Student: The target is an Hpt domain-containing protein from Comamonadaceae: MSTPQEQFRQFLESQRADYRHALPARLQQLQALWTAIDAGAAAPPLGELERLAHTLAGTAGTFGLREVGQAARALEALLAQAGEGGGPLTPGQRAEISRAVAALQDSPRD

The starting design is an 80-residue minibinder: SSKREEELWSLLMELASLLAEDPDKGSEAMRKLADFADKYEDGEITEEEAIEVLEDVKEIVEGNEKKVEVVKRIIKVLRQ

Structure prediction before any mutation:
């Protein structure tokens, strides 16, 4: 029989495992959204992509994925800057965002 | 101290479980609880510091009566 302290630690570890298990789907969603924006979908939903990056940046560190969180923060910053411009993304902005999305996708997940 | 410690950890587990029901919104509070637990186990936190962390958590979960009540119970145990 486990102690309440051991139960708390096991619960935290299970939450971290659940987050890791769900992470590929979140990253697939993020990639699909960027691909649509980059392909010139009707209105670039940068705000939705920024929201996904913000959520990853805010949650990944909590669940032990520091590198994922840092990469998500970097992407969020680029998206915020691009949104301030108010116009279409420049080729330079698209290249920077593409690299940040790739870096996030390649971040260690252990 | 054994009964007090068991009650503390049981309440922390209850709060963590409630926070996990909405992980996107509960993650900041959960991080504070995990950091608190690490320091508490290592003996690297005073009672006053521990209560301050739980007061911060209470503010984060303000508006959720159930979570606030569990936090208040934790603070009460810490003061025993």
């Amino acid at each position: 029989m486990s102690t309440p302290q051991e139960q708390f630690r096991q619960f935290l570890e299970s939450q971290r495992a659940d987050y890791r298990h769900a992470l590929p789907a979140r990253l697939q969603q993020l990639q699909a959204l960027w691909t649509a924006i980059d392909a010139g979908a009707a209105a670039p939903p940068l705000g939705e992509l920024e929201r996904l990056a913000h959520t990853l940046a805010g949650t990944a560190g909590t669940f032990g994925l520091r590198e994922v969180g840092q990469a998500a923060r970097a992407l969020e910053a680029l998206l915020a800057q691009a949104g301030e411009g108010g116009g279409p993304l420049t080729p330079g902005q698209r290249a920077e965002i593409s690299r940040a999305v790739a870096a996030l996708q390649d971040s260690p997940r252990d | 101290s054994s009964k007090r410690e068991e009650e503390l950890w049981s309440l922390l587990m209850e709060l963590a479980s409630l926070l996990a029901e909405d992980p996107d919104k509960g993650s900041e509070a959960m991080r504070k609880l995990a950091d608190f637990a690490d320091k508490y186990e290592d003996g690297e936190i005073t009672e006053e510091e521990a209560i301050e962390v739980l007061e911060d958590v209470k503010e984060i979960v303000e508006g959720n009566e159930k979570k606030v009540e569990v936090v208040k119970r934790i603070i009460k145990v810490l003061r025993q």

Where do they meet?

Tutor: All structures and binding effects here are computed, not measured in a laboratory. The binder's first helix lies against target Pro4, Phe8, Phe11 and Gln15. Its second reaches target Leu12, Thr59 and Thr62, with salt bridges from binder Asp24 to target Arg26, and from binder Asp38 and Glu41 to target Arg9.

Student: Would Ala37Leu make a stronger or weaker binder?

Tutor: Weaker, the model predicts. Leucine keeps alanine's contact with target Phe8 and adds Arg9, but binder Glu41 stops packing against target Gln5. Space here may be tight.

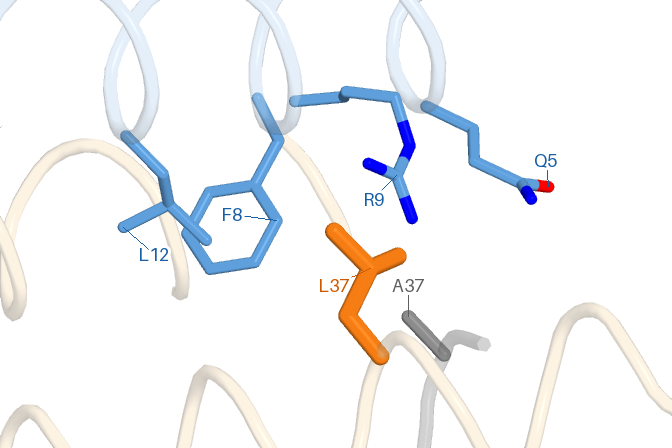
Ala37Leu beside target Phe8 and Arg9, with the old side chain gray, the new one orange and target residues blue. Only one of the repeated predictions is pictured each time, with dashes for its possible hydrogen bonds; the description keeps to bonds found in a majority of the models.

Student: How does Asp24Glu rank against the incumbent, still the starting design?

Tutor: Level in predicted binding, so the incumbent stays. The longer acid still touches target Thr55 but loses the Arg26 salt bridge, suggesting that bridge is dispensable.

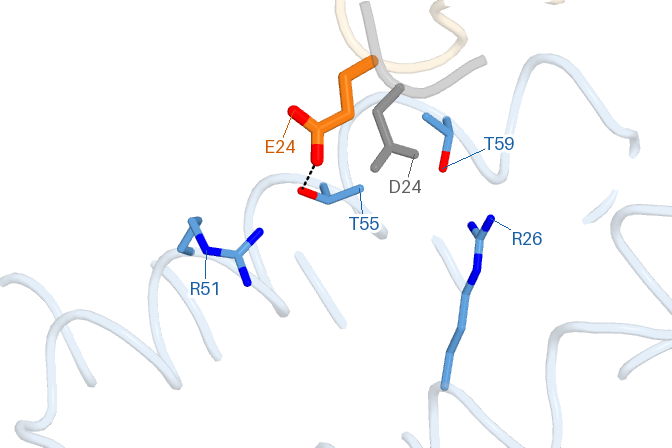
Asp24Glu with target Arg26 and Thr55.

Student: Would you keep or drop Leu12Val?

Tutor: Predicted binding barely shifts, so leucine stays. Both side chains touch target Phe8, and the smaller one apparently suffices.

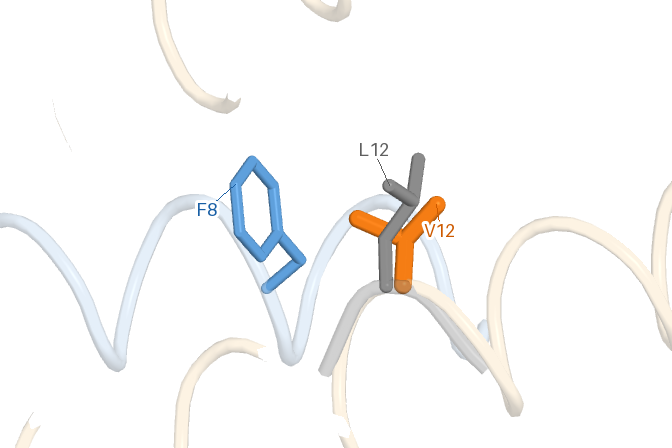
Leu12Val beside target Phe8.

Student: Is Ala20Glu going to bind worse?

Tutor: Yes, by prediction. Glutamate keeps target Phe11 and Gln15, even hydrogen-bonding to the latter. However, binder Asp24 loses target Arg26 and Thr55, and binder Met30 loses target Leu12. Accommodating the larger, charged group may disturb the second helix.

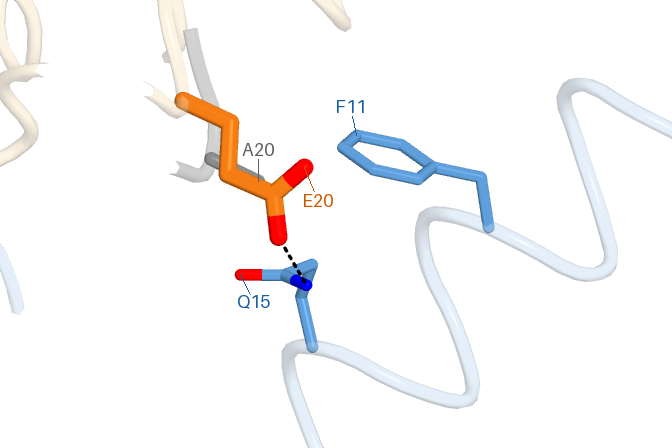
Ala20Glu with target Phe11 and Gln15.

Student: Might Leu12Trp be expected to bind more poorly?

Tutor: Yes, far poorer binding is expected. Leucine rested against target Phe8; with tryptophan, the binder cannot be placed reliably. The double ring may be too bulky.

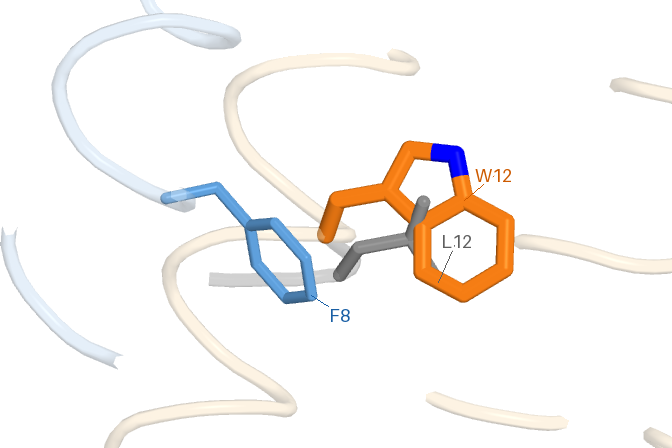
Leu12Trp overlaid on the earlier pose, beside target Phe8.

Student: Is Glu6Met+Ala20His+Asp24Trp tolerated without loss of affinity?

Tutor: No, predicted affinity falls. The original residues touched target Pro4, Phe11, Gln15, Arg26 and Thr55, but this design's placement is too uncertain to compare contacts or assign blame.

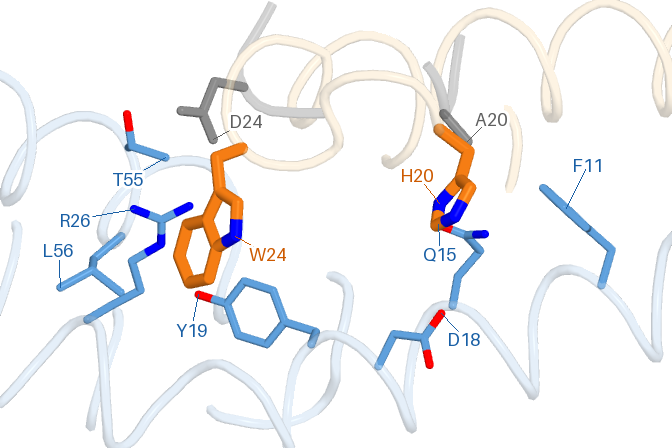
Asp24Trp and Ala20His with target Phe11, Gln15, Tyr19 and Arg26.

Student: Would you call Ala16Leu stronger or weaker?

Tutor: Stronger in the model, and it becomes the incumbent. Alanine touched target Phe8 and Phe11; leucine also reaches target Leu12, probably filling spare room in that hydrophobic patch. Binder Met30 trades target Leu12 for Gln15 and Phe63.

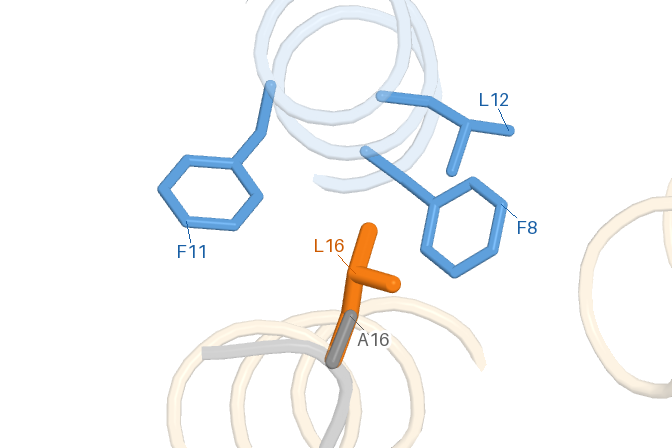
Ala16Leu among target Phe8, Phe11 and Leu12.

Student: Where does Leu16Asn+Asp24Glu+Glu41Ala rank?

Tutor: Far below the incumbent in predicted binding. Asn16 hydrogen-bonds to target Gln15 but gives up Phe8 and Leu12, and both substituted acids lose their salt bridges. Asp24Glu was neutral earlier, so I suspect the polar amide in a greasy patch, the loss of Glu41, or both.

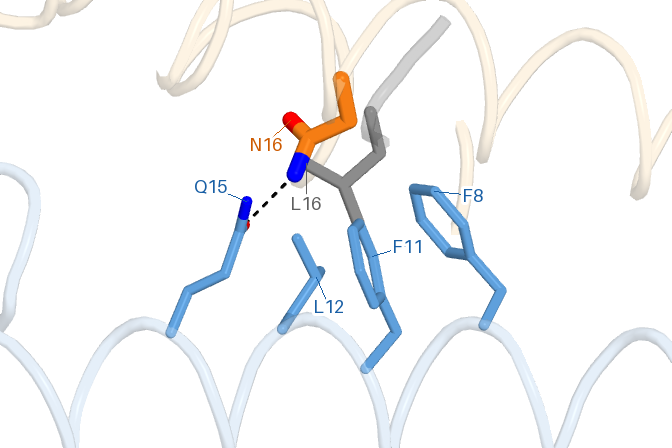
Leu16Asn with target Phe8, Phe11, Leu12 and Gln15.

Student: Keep or drop Asp24Gln+Arg31Ala+Ala37Phe?

Tutor: Drop it; computed binding suffers. Gln24 only grazes target Arg26, Ala31 adds target Thr59 to Thr62, and Phe37 extends beyond target Phe8 to Arg9 and Leu12. Crowding at binder position 37 would fit the leucine result, though it isn't isolated here.

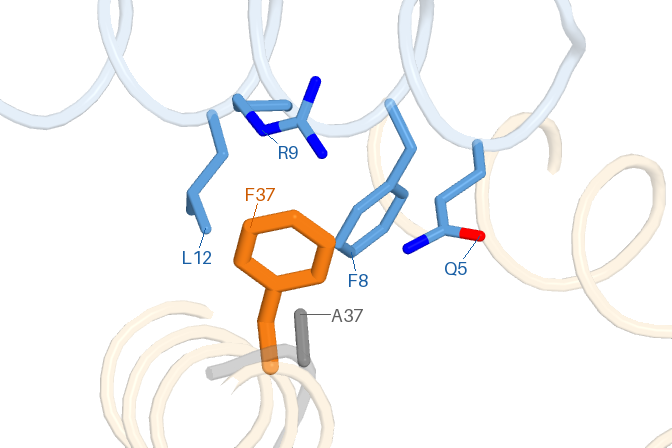
Ala37Phe near target Phe8, Arg9 and Leu12, with the old binder overlaid on the new pose.

Student: Is Met13Leu+Pro23Ile+Ser27Ala going to bind worse?

Tutor: No, it is predicted to bind better, and all three carry forward. Leu13 keeps target Gln7 and Phe11. Ile23 nestles against target Tyr19 and Phe63, where proline scarcely reached. Ala27 gives up serine's hydrogen bond to target Gly58 and contact with Phe63, but retains its backbone hydrogen bond to Thr62. Better hydrophobic packing and helix-friendly side chains could both contribute; their shares are unknown.

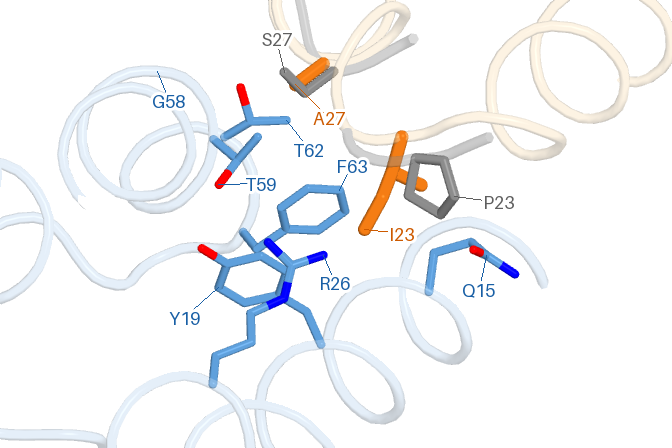
Ser27Ala and Pro23Ile with target Tyr19, Gly58, Thr62 and Phe63.

Student: Should we expect poorer binding from Trp9Phe?

Tutor: No, similar binding is expected, and the incumbent stands. Either ring covers target Pro4, Gln5 and Phe8, while the hydrogen bond to Gln5 passes from binder Glu41 to Glu5.

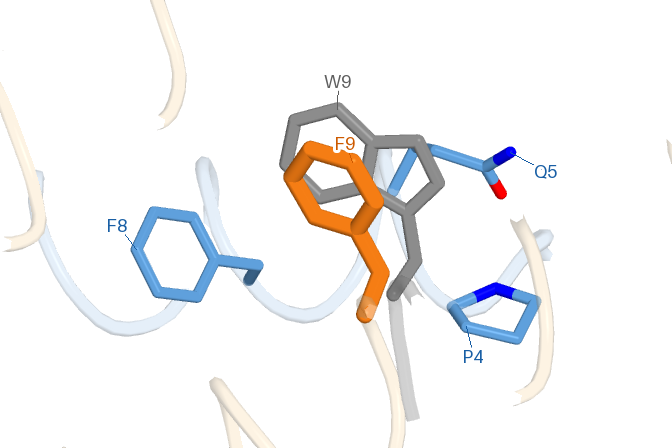
Trp9Phe against target Pro4, Gln5 and Phe8.

Student: Is Asp24Phe tolerated?

Tutor: No, modelled affinity is lost. The ring exchanges the salt bridge and target Thr55 for packing on target Tyr19, Ala22, Leu23, Arg26 and Leu56. Meanwhile, binder Ala27 loses its hydrogen bond to target Thr62. Since glutamate lost the bridge harmlessly, a shifted pose seems the likelier cost.

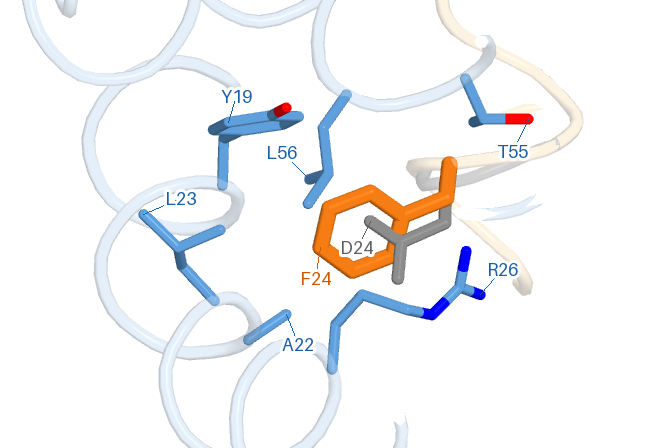
Asp24Phe near target Tyr19, Leu23, Arg26 and Leu56, with the old binder overlaid on the new pose.

Student: Does Glu6Met+Trp9Phe+Ala37Trp come out stronger or weaker?

Tutor: Much weaker, the model says. Met6 and Phe9 preserve their predecessors' contacts. Trp37 spreads onto target Gln5, Arg9 and Leu12, while binder Asp38 loses its bridge to Arg9 and binder Ile23 loses target Tyr19. Bulk at binder position 37 is again a plausible cause, although Met6 may contribute.

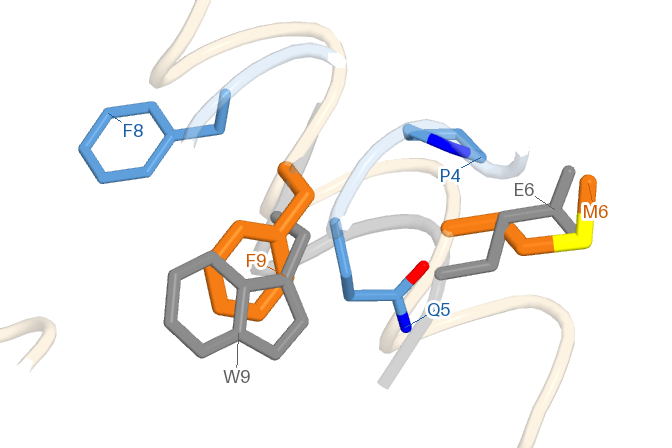
Trp9Phe and Glu6Met with target Pro4, Gln5 and Phe8.

Student: How should Trp9Phe+Leu16Ile+Ala27Ser be ranked?

Tutor: Far below the incumbent, by prediction. No dependable pose emerges, so contacts cannot explain it. Trp9Phe alone was neutral, which points toward isoleucine's different shape in the target's hydrophobic patch, the restored serine, or the combination.

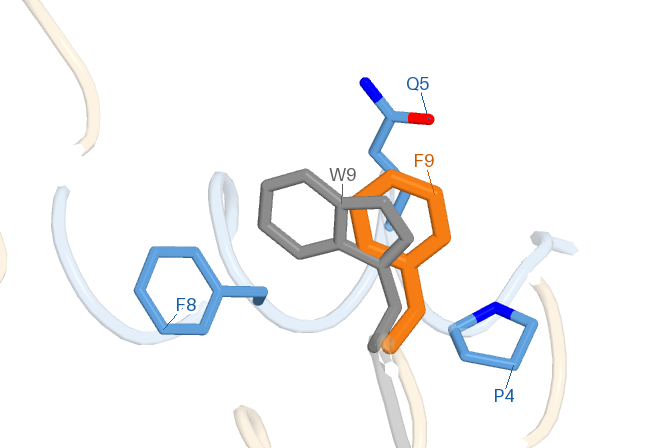
Trp9Phe overlaid on the earlier pose, with target Pro4, Gln5 and Phe8.

Student: Would you keep Leu12Phe+Ile23Phe+Arg31Gln?

Tutor: I'd drop it; predicted binding suffers greatly. Binder Phe12 still touches target Phe8, Phe23 adds target Thr59, and Gln31 adds target Gly61 and a backbone hydrogen bond to Thr62. Only binder Met30's contact with target Phe63 disappears, so contacts explain little. The rings may be oversized.

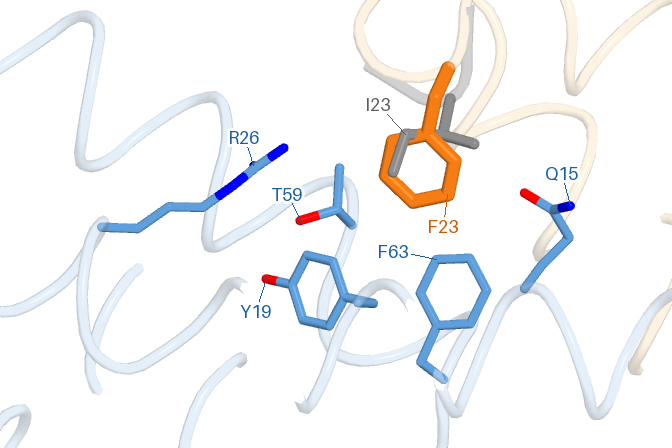
Ile23Phe among target Tyr19, Thr59 and Phe63.

Student: Will Glu6Asp+Leu16Val+Asp24Asn bind worse?

Tutor: Yes, far worse in the model. Asp6 keeps target Pro4, and Asn24 loses the Arg26 bridge. Val16 has leucine's partners, but binder Ala20 and Met30 both lose target Gln15. Valine may fill the patch less well and suits helices less, though it isn't tested alone.

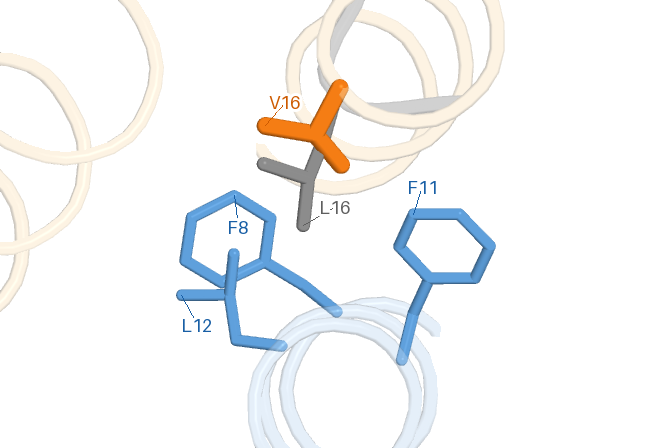
Leu16Val with target Phe8, Phe11 and Leu12.

Student: Might Arg4Lys+Trp9Phe+Ala34Ile bind more poorly?

Tutor: No, it is expected to bind better and becomes the incumbent. Binder position 4 makes no lasting target contact before or after, and Phe9 keeps tryptophan's partners. Ile34 packs against target Leu12, which alanine only brushed, and binder Ser17 now touches target Phe11. The added hydrophobic packing is my best guess, but no design isolates it.

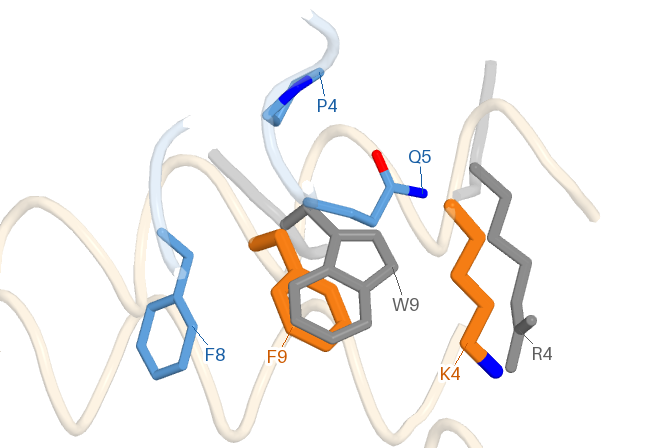
Trp9Phe and Arg4Lys, with target Pro4, Gln5 and Phe8.

Student: Which design is best overall?

Tutor: That one, with a confidently modelled interface and far better predicted binding than the start. It carries Arg4Lys+Trp9Phe+Met13Leu+Ala16Leu+Pro23Ile+Ser27Ala+Ala34Ile.

Its sequence is: SSKKEEELFSLLLELLSLLAEDIDKGAEAMRKLIDFADKYEDGEITEEEAIEVLEDVKEIVEGNEKKVEVVKRIIKVLRQ

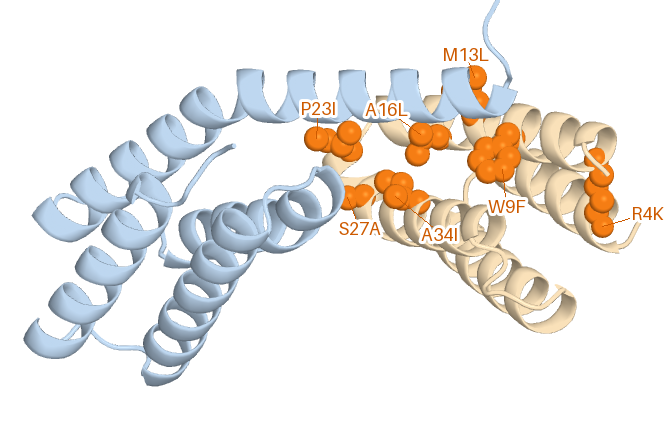
The whole final complex, with the target pale blue, the binder pale orange and side chains differing from the start as orange spheres.

Student: So what does this target want from a binder?

Tutor: The predictions favor well-fitted hydrophobic side chains over target Phe8, Phe11 and Leu12. On the binder, that means tryptophan or phenylalanine at 9, leucine or valine at 12, and, most clearly, leucine at 16. Binder Leu13, Ile23, Ala27 and Ile34 are supported only in combinations, with Ile23 covering target Tyr19 and Phe63, and Ala27 sitting against target Thr59 and Thr62.

They also favor alanine at binder positions 20 and 37, and aspartate or glutamate at 24. Binder Asp38 and Glu41 pair with target Arg9, though neither is tested alone. Avoid large rings at binder positions 12 and 24, bulk at 37 and glutamate at 20, and be wary of replacing Leu16. An extra contact seems to help only when the rest of the interface stays well seated.